Engineer: The target is the PemK-like, MazF-like toxin of a type II toxin-antitoxin system from Bacillales.

Target sequence: MYVEIGDIFWFDVTYPSTGETETRPVVIIDIIDDTPVFATFATITGSNIKDFNDRFDKWKVPLFQWEHAGLEKGSYVKANCIAQVEASAFKKEDYIGKIHPYDLKNVNKKVEEFINSEEDPW

Starting minibinder: MKEFKEFAKMVKKVLKKHGDEAAESVALERVSEFVEKNPDEISPNEKSFYRWYARRKVKRYLEKKSQ

Predicted complex (target, then binder):
């Protein structure tokens, strides 16, 4: 399977904190030795802002051009939820679209900030 | 305990000691040792993040040095 930086796919993401697997969008942010690296899109949990206590809020990056990327609604990328998998793990039928260059720039900037913070991923 | 911070310190030490083409090989060996030390506490996604970080750091270091 061929993938490019900026590609967005539906993907089964297993969260280290809970061990639970959820299908959600991921965006390819890097490729090293032909092996893609992705960042995971966030999901809004809870019924209102007061019940929302996601400890990863500071690493959320809003996409301003989410419709252009093929997403159905406003979306956030979690710059701290990064993993690498073989390109064969992605399927053509799960392809959503390509992230807008402006949004990719914002994602990459936040990822750099996260790495420099040296806080634990996920 | 901040596991990534300690891992990042180790990668920086490898680059200072092996600031050449061998640095990637040494860094990946250190990734494997770090993961094996805590096999039940490091998920596949976290392991892949550590490996990516190490390769990325080495690559950027060598690129900067070659200028």
């Amino acid at each position: 399977m061929y993938v490019e930086i900026g590609d967005i796919f539906w993907f089964d993401v297993t969260y280290p904190s809970t061990g639970e697997t959820e299908t959600r969008p991921v965006v390819i942010i890097d490729i090293i030795d032909d092996t893609p690296v992705f960042a995971t899109f966030a999901t809004i949990t809870g019924s209102n802002i007061k019940d929302f206590n996601d400890r990863f809020d500071k690493w959320k990056v809003p996409l301003f051009q989410w419709e252009h990327a093929g997403l159905e609604k406003g979306s956030y990328v979690k710059a701290n939820c990064i993993a690498q998998v073989e390109a064969s793990a992605f399927k053509k039928e799960d392809y959503i679209g390509k992230i807008h260059p402006y949004d990719l720039k914002n994602v990459n900037k936040k990822v750099e900030e996260f790495i420099n913070s040296e806080e634990d991923p996920w | 305990m901040k596991e990534f911070k300690e891992f990042a310190k180790m990668v920086k030490k490898v680059l200072k000691k092996h600031g050449d083409e061998a640095a990637e090989s040494v860094a990946l060996e250190r990734v494997s040792e770090f993961v094996e030390k805590n096999p039940d506490e490091i998920s596949p996604n976290e392991k892949s993040f550590y490996r990516w970080y190490a390769r990325r750091k080495v690559k950027r270091y060598l690129e900067k040095k070659s200028q």

Analyst: Every structure and outcome here is computed, and none rests on a binding measurement.

Engineer: What happens with E3R, K5R and F49I in the binder?

Analyst: The modelled interface deteriorates sharply, and the mutant cannot be placed reliably. In the starting design, our reference, Glu3 makes a backbone hydrogen bond to target Asp120, and Lys5 lies against target Glu118. Phe49, in helix 3, meets the target's Ile82, Phe114 and Pro121. Isoleucine may fill that hydrophobic patch poorly, but its effect isn't isolated.

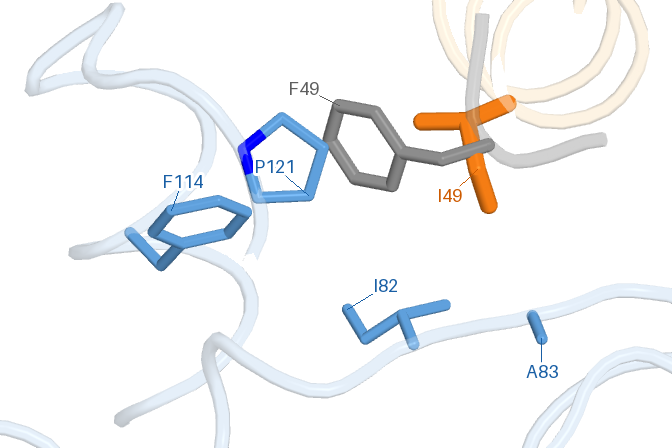
F49I near target Ile82, Phe114 and Pro121, with the old side chain gray, the new one orange and target residues blue. The close-ups each come from a single predicted structure, whose polar contacts are dashed; the description keeps to bonds found in a majority of the models.

Engineer: And E3A with W52H?

Analyst: Far inferior by the score, with no dependable pose. Binder Trp52 hydrogen-bonds to target Asp30 and covers Ile32, Val37, Ile82 and Ile115. The smaller, more polar histidine is the likelier problem, since alanine could still make Glu3's backbone bond.

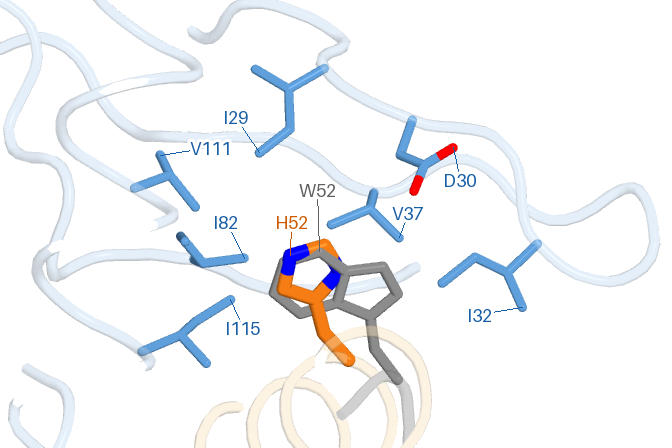
W52H among target Asp30, Ile32, Val37, Ile82 and Ile115.

Engineer: How do E46A and F49Y fare?

Analyst: The mutant is inferior by the score. Tyr49 keeps phenylalanine's partners, but Ala46 gives up target Pro16 and only grazes Pro121 and Trp122. Binder Phe4 also loses target Pro121, while Tyr50 gains it. Shortening residue 46 plausibly leaves that edge undercovered.

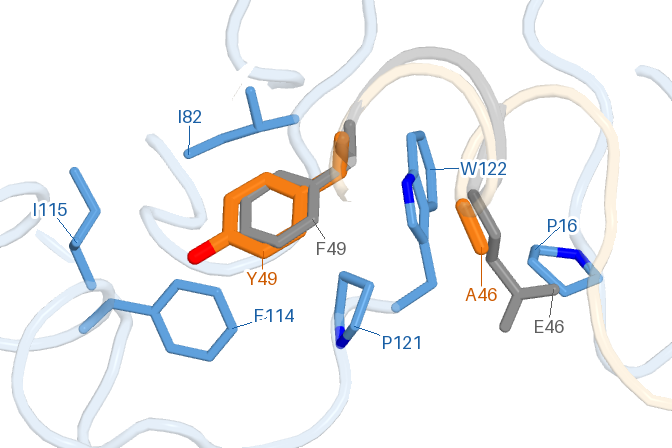
F49Y and E46A near target Pro16, Ile82, Phe114, Pro121 and Trp122.

Engineer: What about F4L, A8G and R60L?

Analyst: The modelled interface deteriorates severely, leaving the binder's position uncertain. In helix 1, Phe4 lies along the target's tail from Glu118 to Pro121, and Ala8 touches Glu118. Glycine could loosen that helix, and leucine cannot replace Arg60's salt bridge to target Glu112. Any of these might matter.

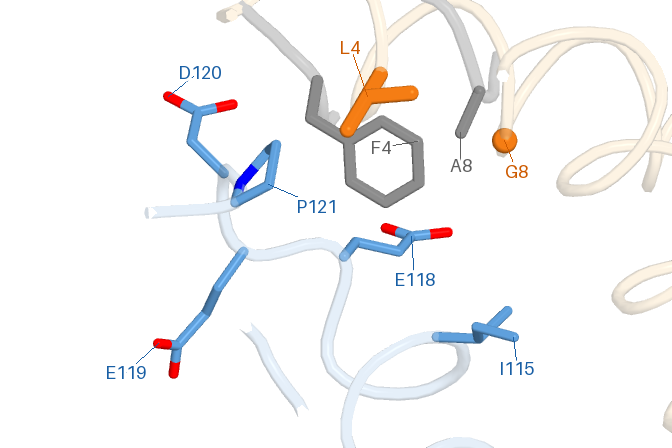
F4L and A8G beside target Glu118 through Pro121.

Engineer: Suppose we combine F4I and E46M.

Analyst: That is much inferior by the score, again without a trustworthy pose. Branched isoleucine may follow the target's tail less well than Phe4, although replacing Glu46 beside target Pro16 could also contribute.

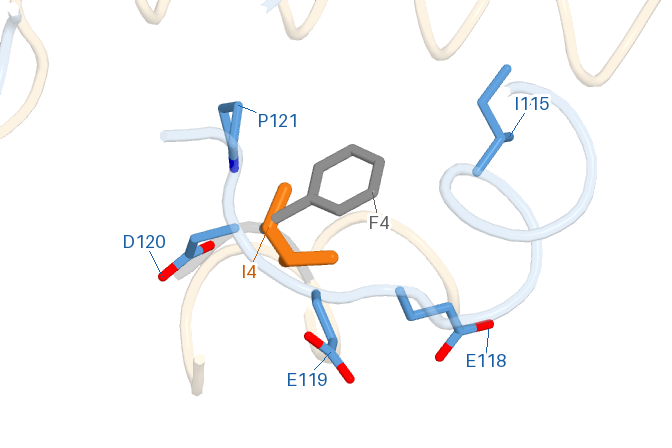
F4I beside target Glu118, Glu119, Asp120 and Pro121.

Engineer: What do W52R and Y53L do?

Analyst: The modelled interface deteriorates greatly, and no convincing arrangement emerges. Both substitutions remove aromatic rings that rest on target Ile115. Arginine could pair with target Asp30, but its charge probably suits Trp52's otherwise hydrophobic surroundings badly.

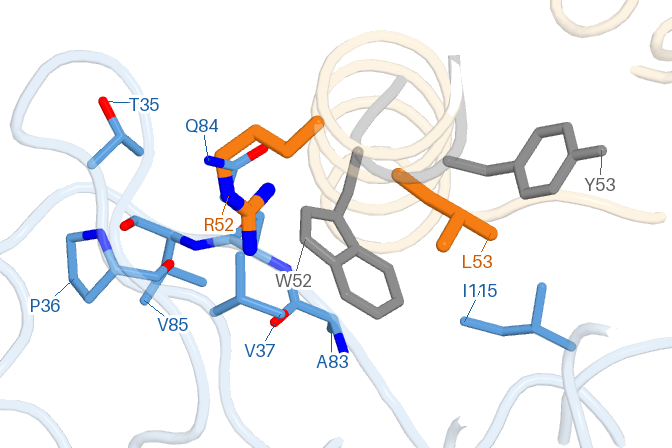
W52R and Y53L laid onto the earlier design's pose, near target Val37, Gln84 and Ile115.

Engineer: How about F4M with K12R?

Analyst: The modelled interface improves, and this mutant becomes the reference. Met4 keeps contact with target Glu118, Glu119 and Asp120, including the backbone bond to Asp120, but misses Pro121. Arg12 preserves lysine's salt bridge to Glu118. Methionine's flexibility or arginine's broader charged group may help, though the contacts show no obvious gain.

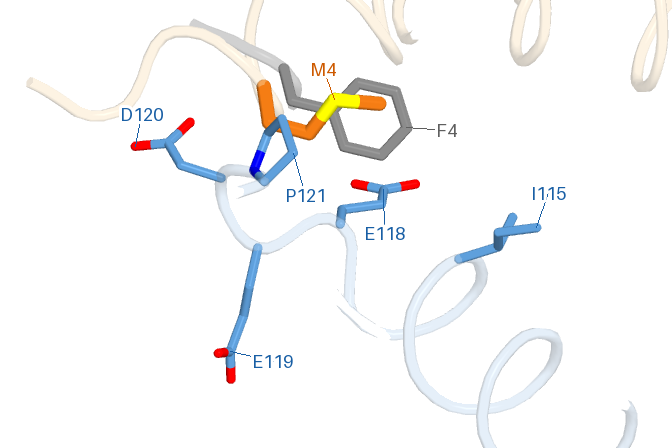
F4M alongside target Glu118 through Pro121.

Engineer: And F49I together with R56E?

Analyst: By the score it is far inferior, and its placement is unresolved. Binder Arg56 pairs with target Glu112 and leans on Ile115, so glutamate could turn attraction into repulsion. Both mutants containing Ile49 lose their pose, which suggests, without proving, that the ring matters.

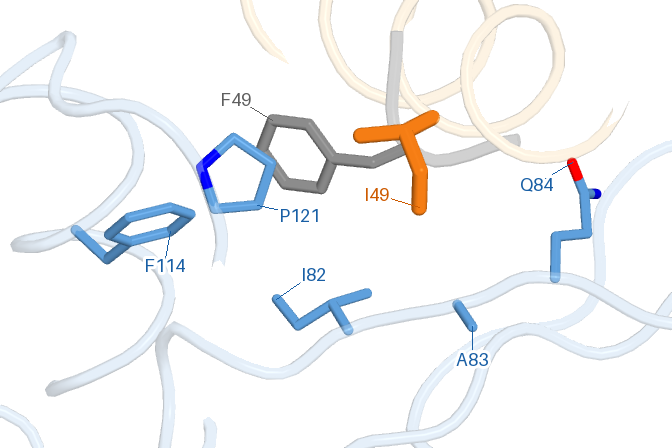
F49I facing target Ile82, Phe114 and Pro121.

Engineer: What of F49Y with R56K?

Analyst: The modelled interface holds about steady, so the reference stays. Tyr49 covers the same hydrophobic patch as phenylalanine. Lys56 still meets target Ile115 but loses the Glu112 salt bridge, which may therefore be dispensable.

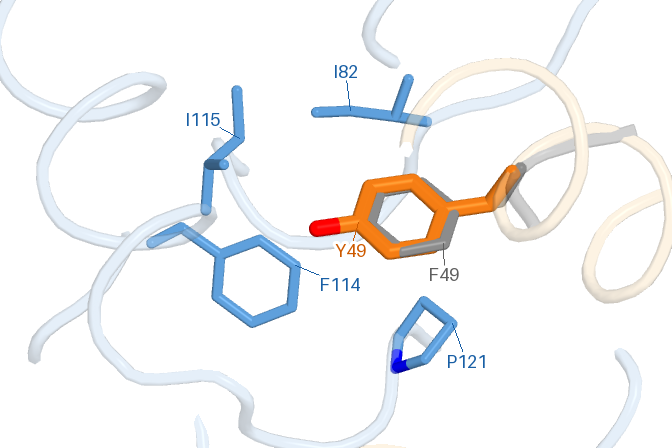
F49Y near target Ile82, Phe114, Ile115 and Pro121.

Engineer: What comes of K2S, S48T and W52Y?

Analyst: The modelled interface deteriorates. Binder residue 2 only brushes the target's tail either way. Thr48 keeps serine's packing and hydrogen bond with the backbone of target Gln84. Tyr52 retains the Asp30 bond and touches target Ile32, Val37 and Ile82, but no longer Ile115. That loss or threonine's branching within a helix could be responsible.

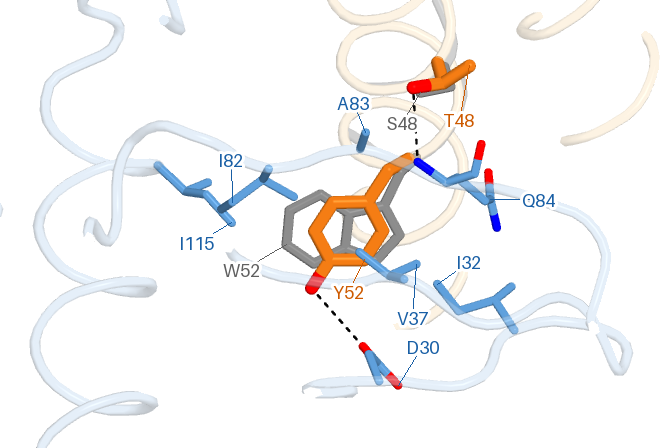
W52Y and S48T near target Asp30, Ile32, Val37, Ile82 and Gln84.

Engineer: And N45M with K57Y?

Analyst: This mutant is inferior by the score, by a wide margin. Met45 keeps target Ala83 and Trp122 and adds Phe38, but cannot make asparagine's hydrogen bond to the Thr14 backbone. Tyr57 loses lysine's faint touch on target Ile115 and Asn116, and binder Lys5 leaves Glu118. The extra packing seems a poor trade for that hydrogen bond.

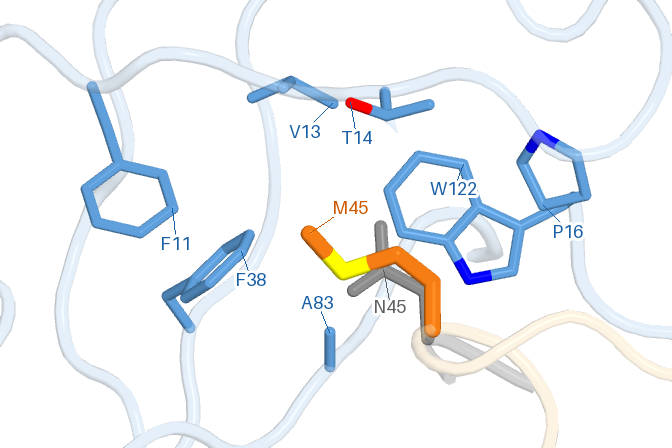
N45M among target Thr14, Phe38, Ala83 and Trp122.

Engineer: How does K2S, F7V and W52Y turn out?

Analyst: It is superior by the score and becomes the reference. Tyr52 again bonds to target Asp30 and leaves Ile115, but now binder Phe49 reaches Ile115, while Met4 and Tyr50 gain target Pro121. Lys5 loses Glu118. Residue 7 has no stable target contact before or after, so valine may act through the binder's own packing. Compared with the earlier Tyr52 mutant, the difference lies in adding F7V, keeping Ser48, or both.

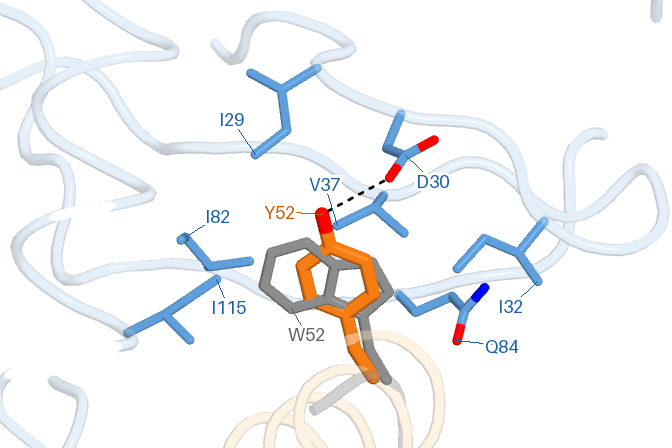
W52Y near target Asp30, Ile32, Val37, Ile82 and Ile115.

Engineer: What about E46V and F49Y?

Analyst: The score is essentially unchanged, and neither is kept. Val46 holds target Pro16 and adds Pro121 and Trp122, Tyr49 keeps its partners, and binder Met4 loses Pro121. Alanine, also paired with Tyr49 though in an earlier reference, fared worse, so reaching Pro16 may matter more than charge.

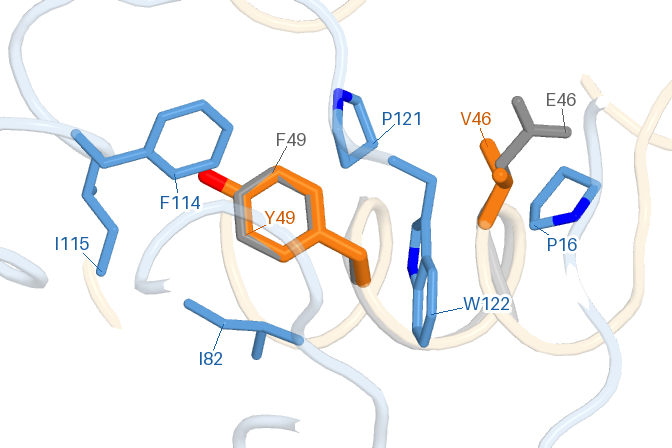
F49Y and E46V near target Pro16, Phe114, Pro121 and Trp122.

Engineer: And M4Q with R12L?

Analyst: The modelled interface deteriorates heavily. Gln4 stays beside the target's tail but loses Pro121 and the backbone bond to Asp120. Leu12 forfeits the salt bridge to target Glu118 and finds no lasting replacement. Together they probably loosen helix 1's hold on this acidic stretch.

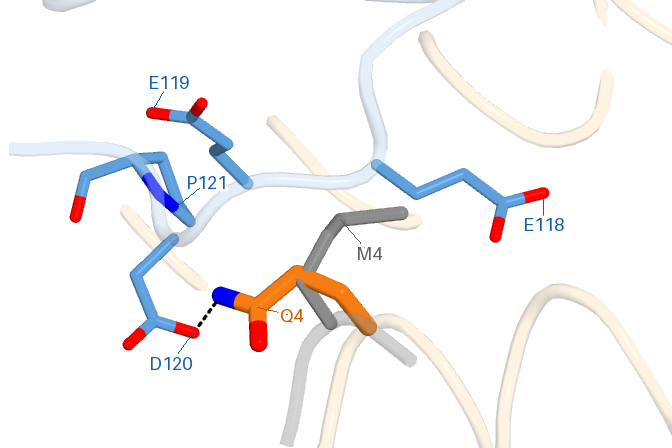
M4Q beside target Glu118 through Pro121.

Engineer: What happens with F49Y and R55H?

Analyst: The modelled interface improves, making this the reference. Tyr49 keeps the same neighbours. His55 stays on target Ile32 without arginine's salt bridge to Asp33, and binder Glu24 no longer sits unfavorably close to that aspartate. Binder Tyr53 gains packing and a hydrogen bond with target Glu118, though Met4 loses Pro121. Since no other Tyr49 mutant improves, His55 may be the difference, perhaps by letting the helix settle differently.

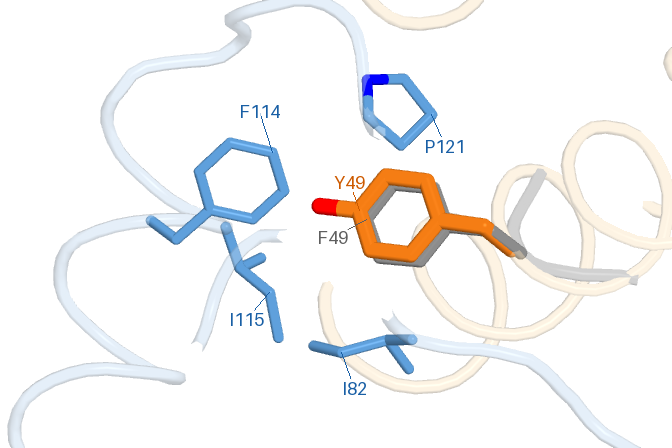
F49Y against target Ile82, Phe114, Ile115 and Pro121.

Engineer: How do R56F and R60K compare?

Analyst: They leave the score about level and aren't adopted. In this reference, neither arginine still forms a salt bridge with target Glu112. Phe56 keeps target Ile115 and adds packing on Glu112, which Lys60 merely skims. Binder Tyr53 loses its Glu118 hydrogen bond, possibly offsetting the gain.

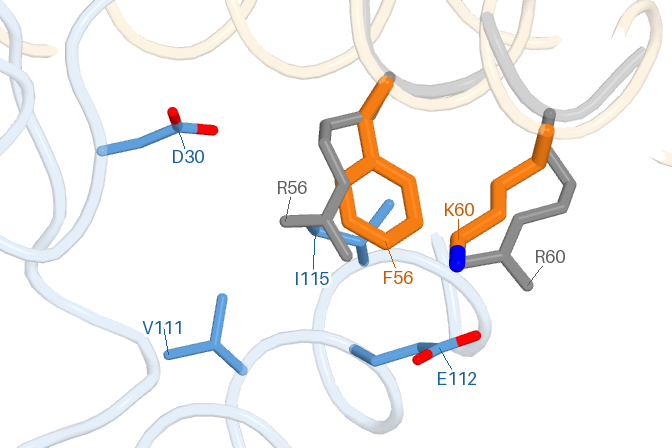
R56F and R60K near target Glu112 and Ile115.

Engineer: And K9E with K64E?

Analyst: The modelled interface is much the same, so the reference stands. Neither binder position contacts the target steadily with either side chain, which probably explains why reversing the charges is tolerated.

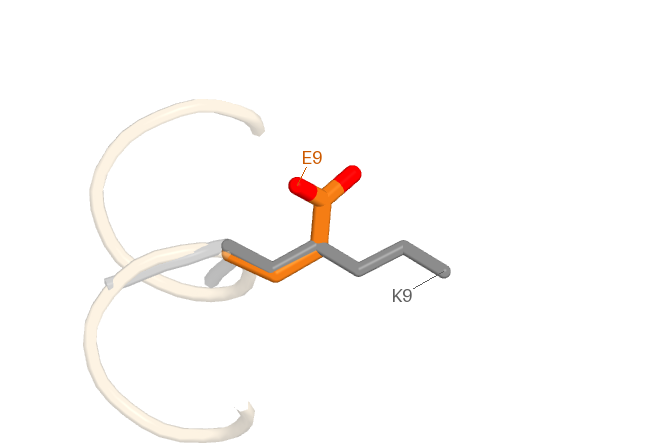
K9E, with no target residue close enough to be drawn.

Engineer: What about E3I and R56Q?

Analyst: This mutant is comparable by the score and is not carried forward. Ile3 loses glutamate's marginal touch on target Asp120, and binder Met4 loses its backbone bond there. Gln56 keeps target Ile115, which binder Lys57 now also meets. Position 56 apparently needs no positive charge.

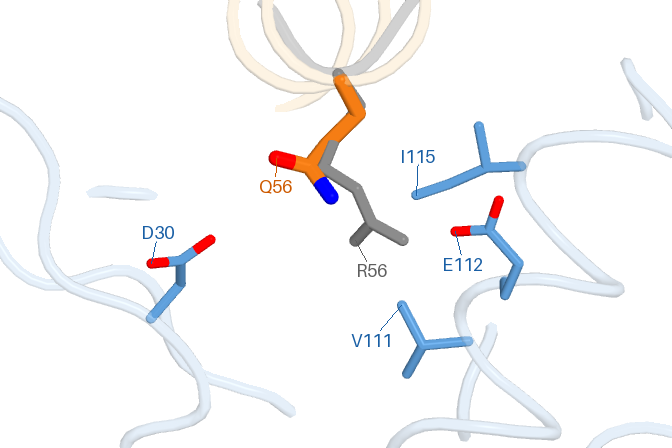
R56Q near target Glu112 and Ile115.

Engineer: Which design is best overall, and what does this target want?

Analyst: The reference carrying K2S, F4M, F7V, K12R, F49Y, W52Y and R55H is far superior to the start by the score, and its predicted interface is confident.

Its sequence: MSEMKEVAKMVRKVLKKHGDEAAESVALERVSEFVEKNPDEISPNEKSYYRYYAHRKVKRYLEKKSQ

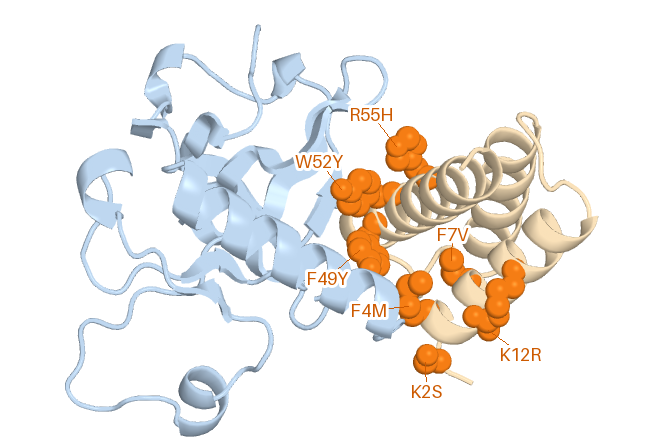
The whole final complex, with the target pale blue, the binder pale orange and side chains that differ from the start as orange spheres.

Analyst: The predictions favor an aromatic face on binder helix 3. That means phenylalanine or tyrosine at 49 against target Ile82, Phe114, Ile115 and Pro121; tyrosine or tryptophan at 52, bonding to Asp30 while covering Ile32, Val37 and Ile82; and Tyr53 meeting Ile115 and Glu118. Around it, they favor binder Asn45 and Ser48 bonding to the target backbone at Thr14 and Gln84, a residue 46 that reaches target Pro16, and His55 on target Ile32. On helix 1, they favor Met4 along the target's acidic tail and a positive residue 12 paired with Glu118.

Binder position 56 accepts varied side chains that touch target Ile115, and positions 9 and 64 tolerate charge reversal. The predictions disfavor mutants with isoleucine at 49, histidine or arginine at 52, methionine at 45, glutamate at 56, leucine at 12, or leucine, isoleucine or glutamine at 4. Each came with other substitutions, so its individual cost remains an inference.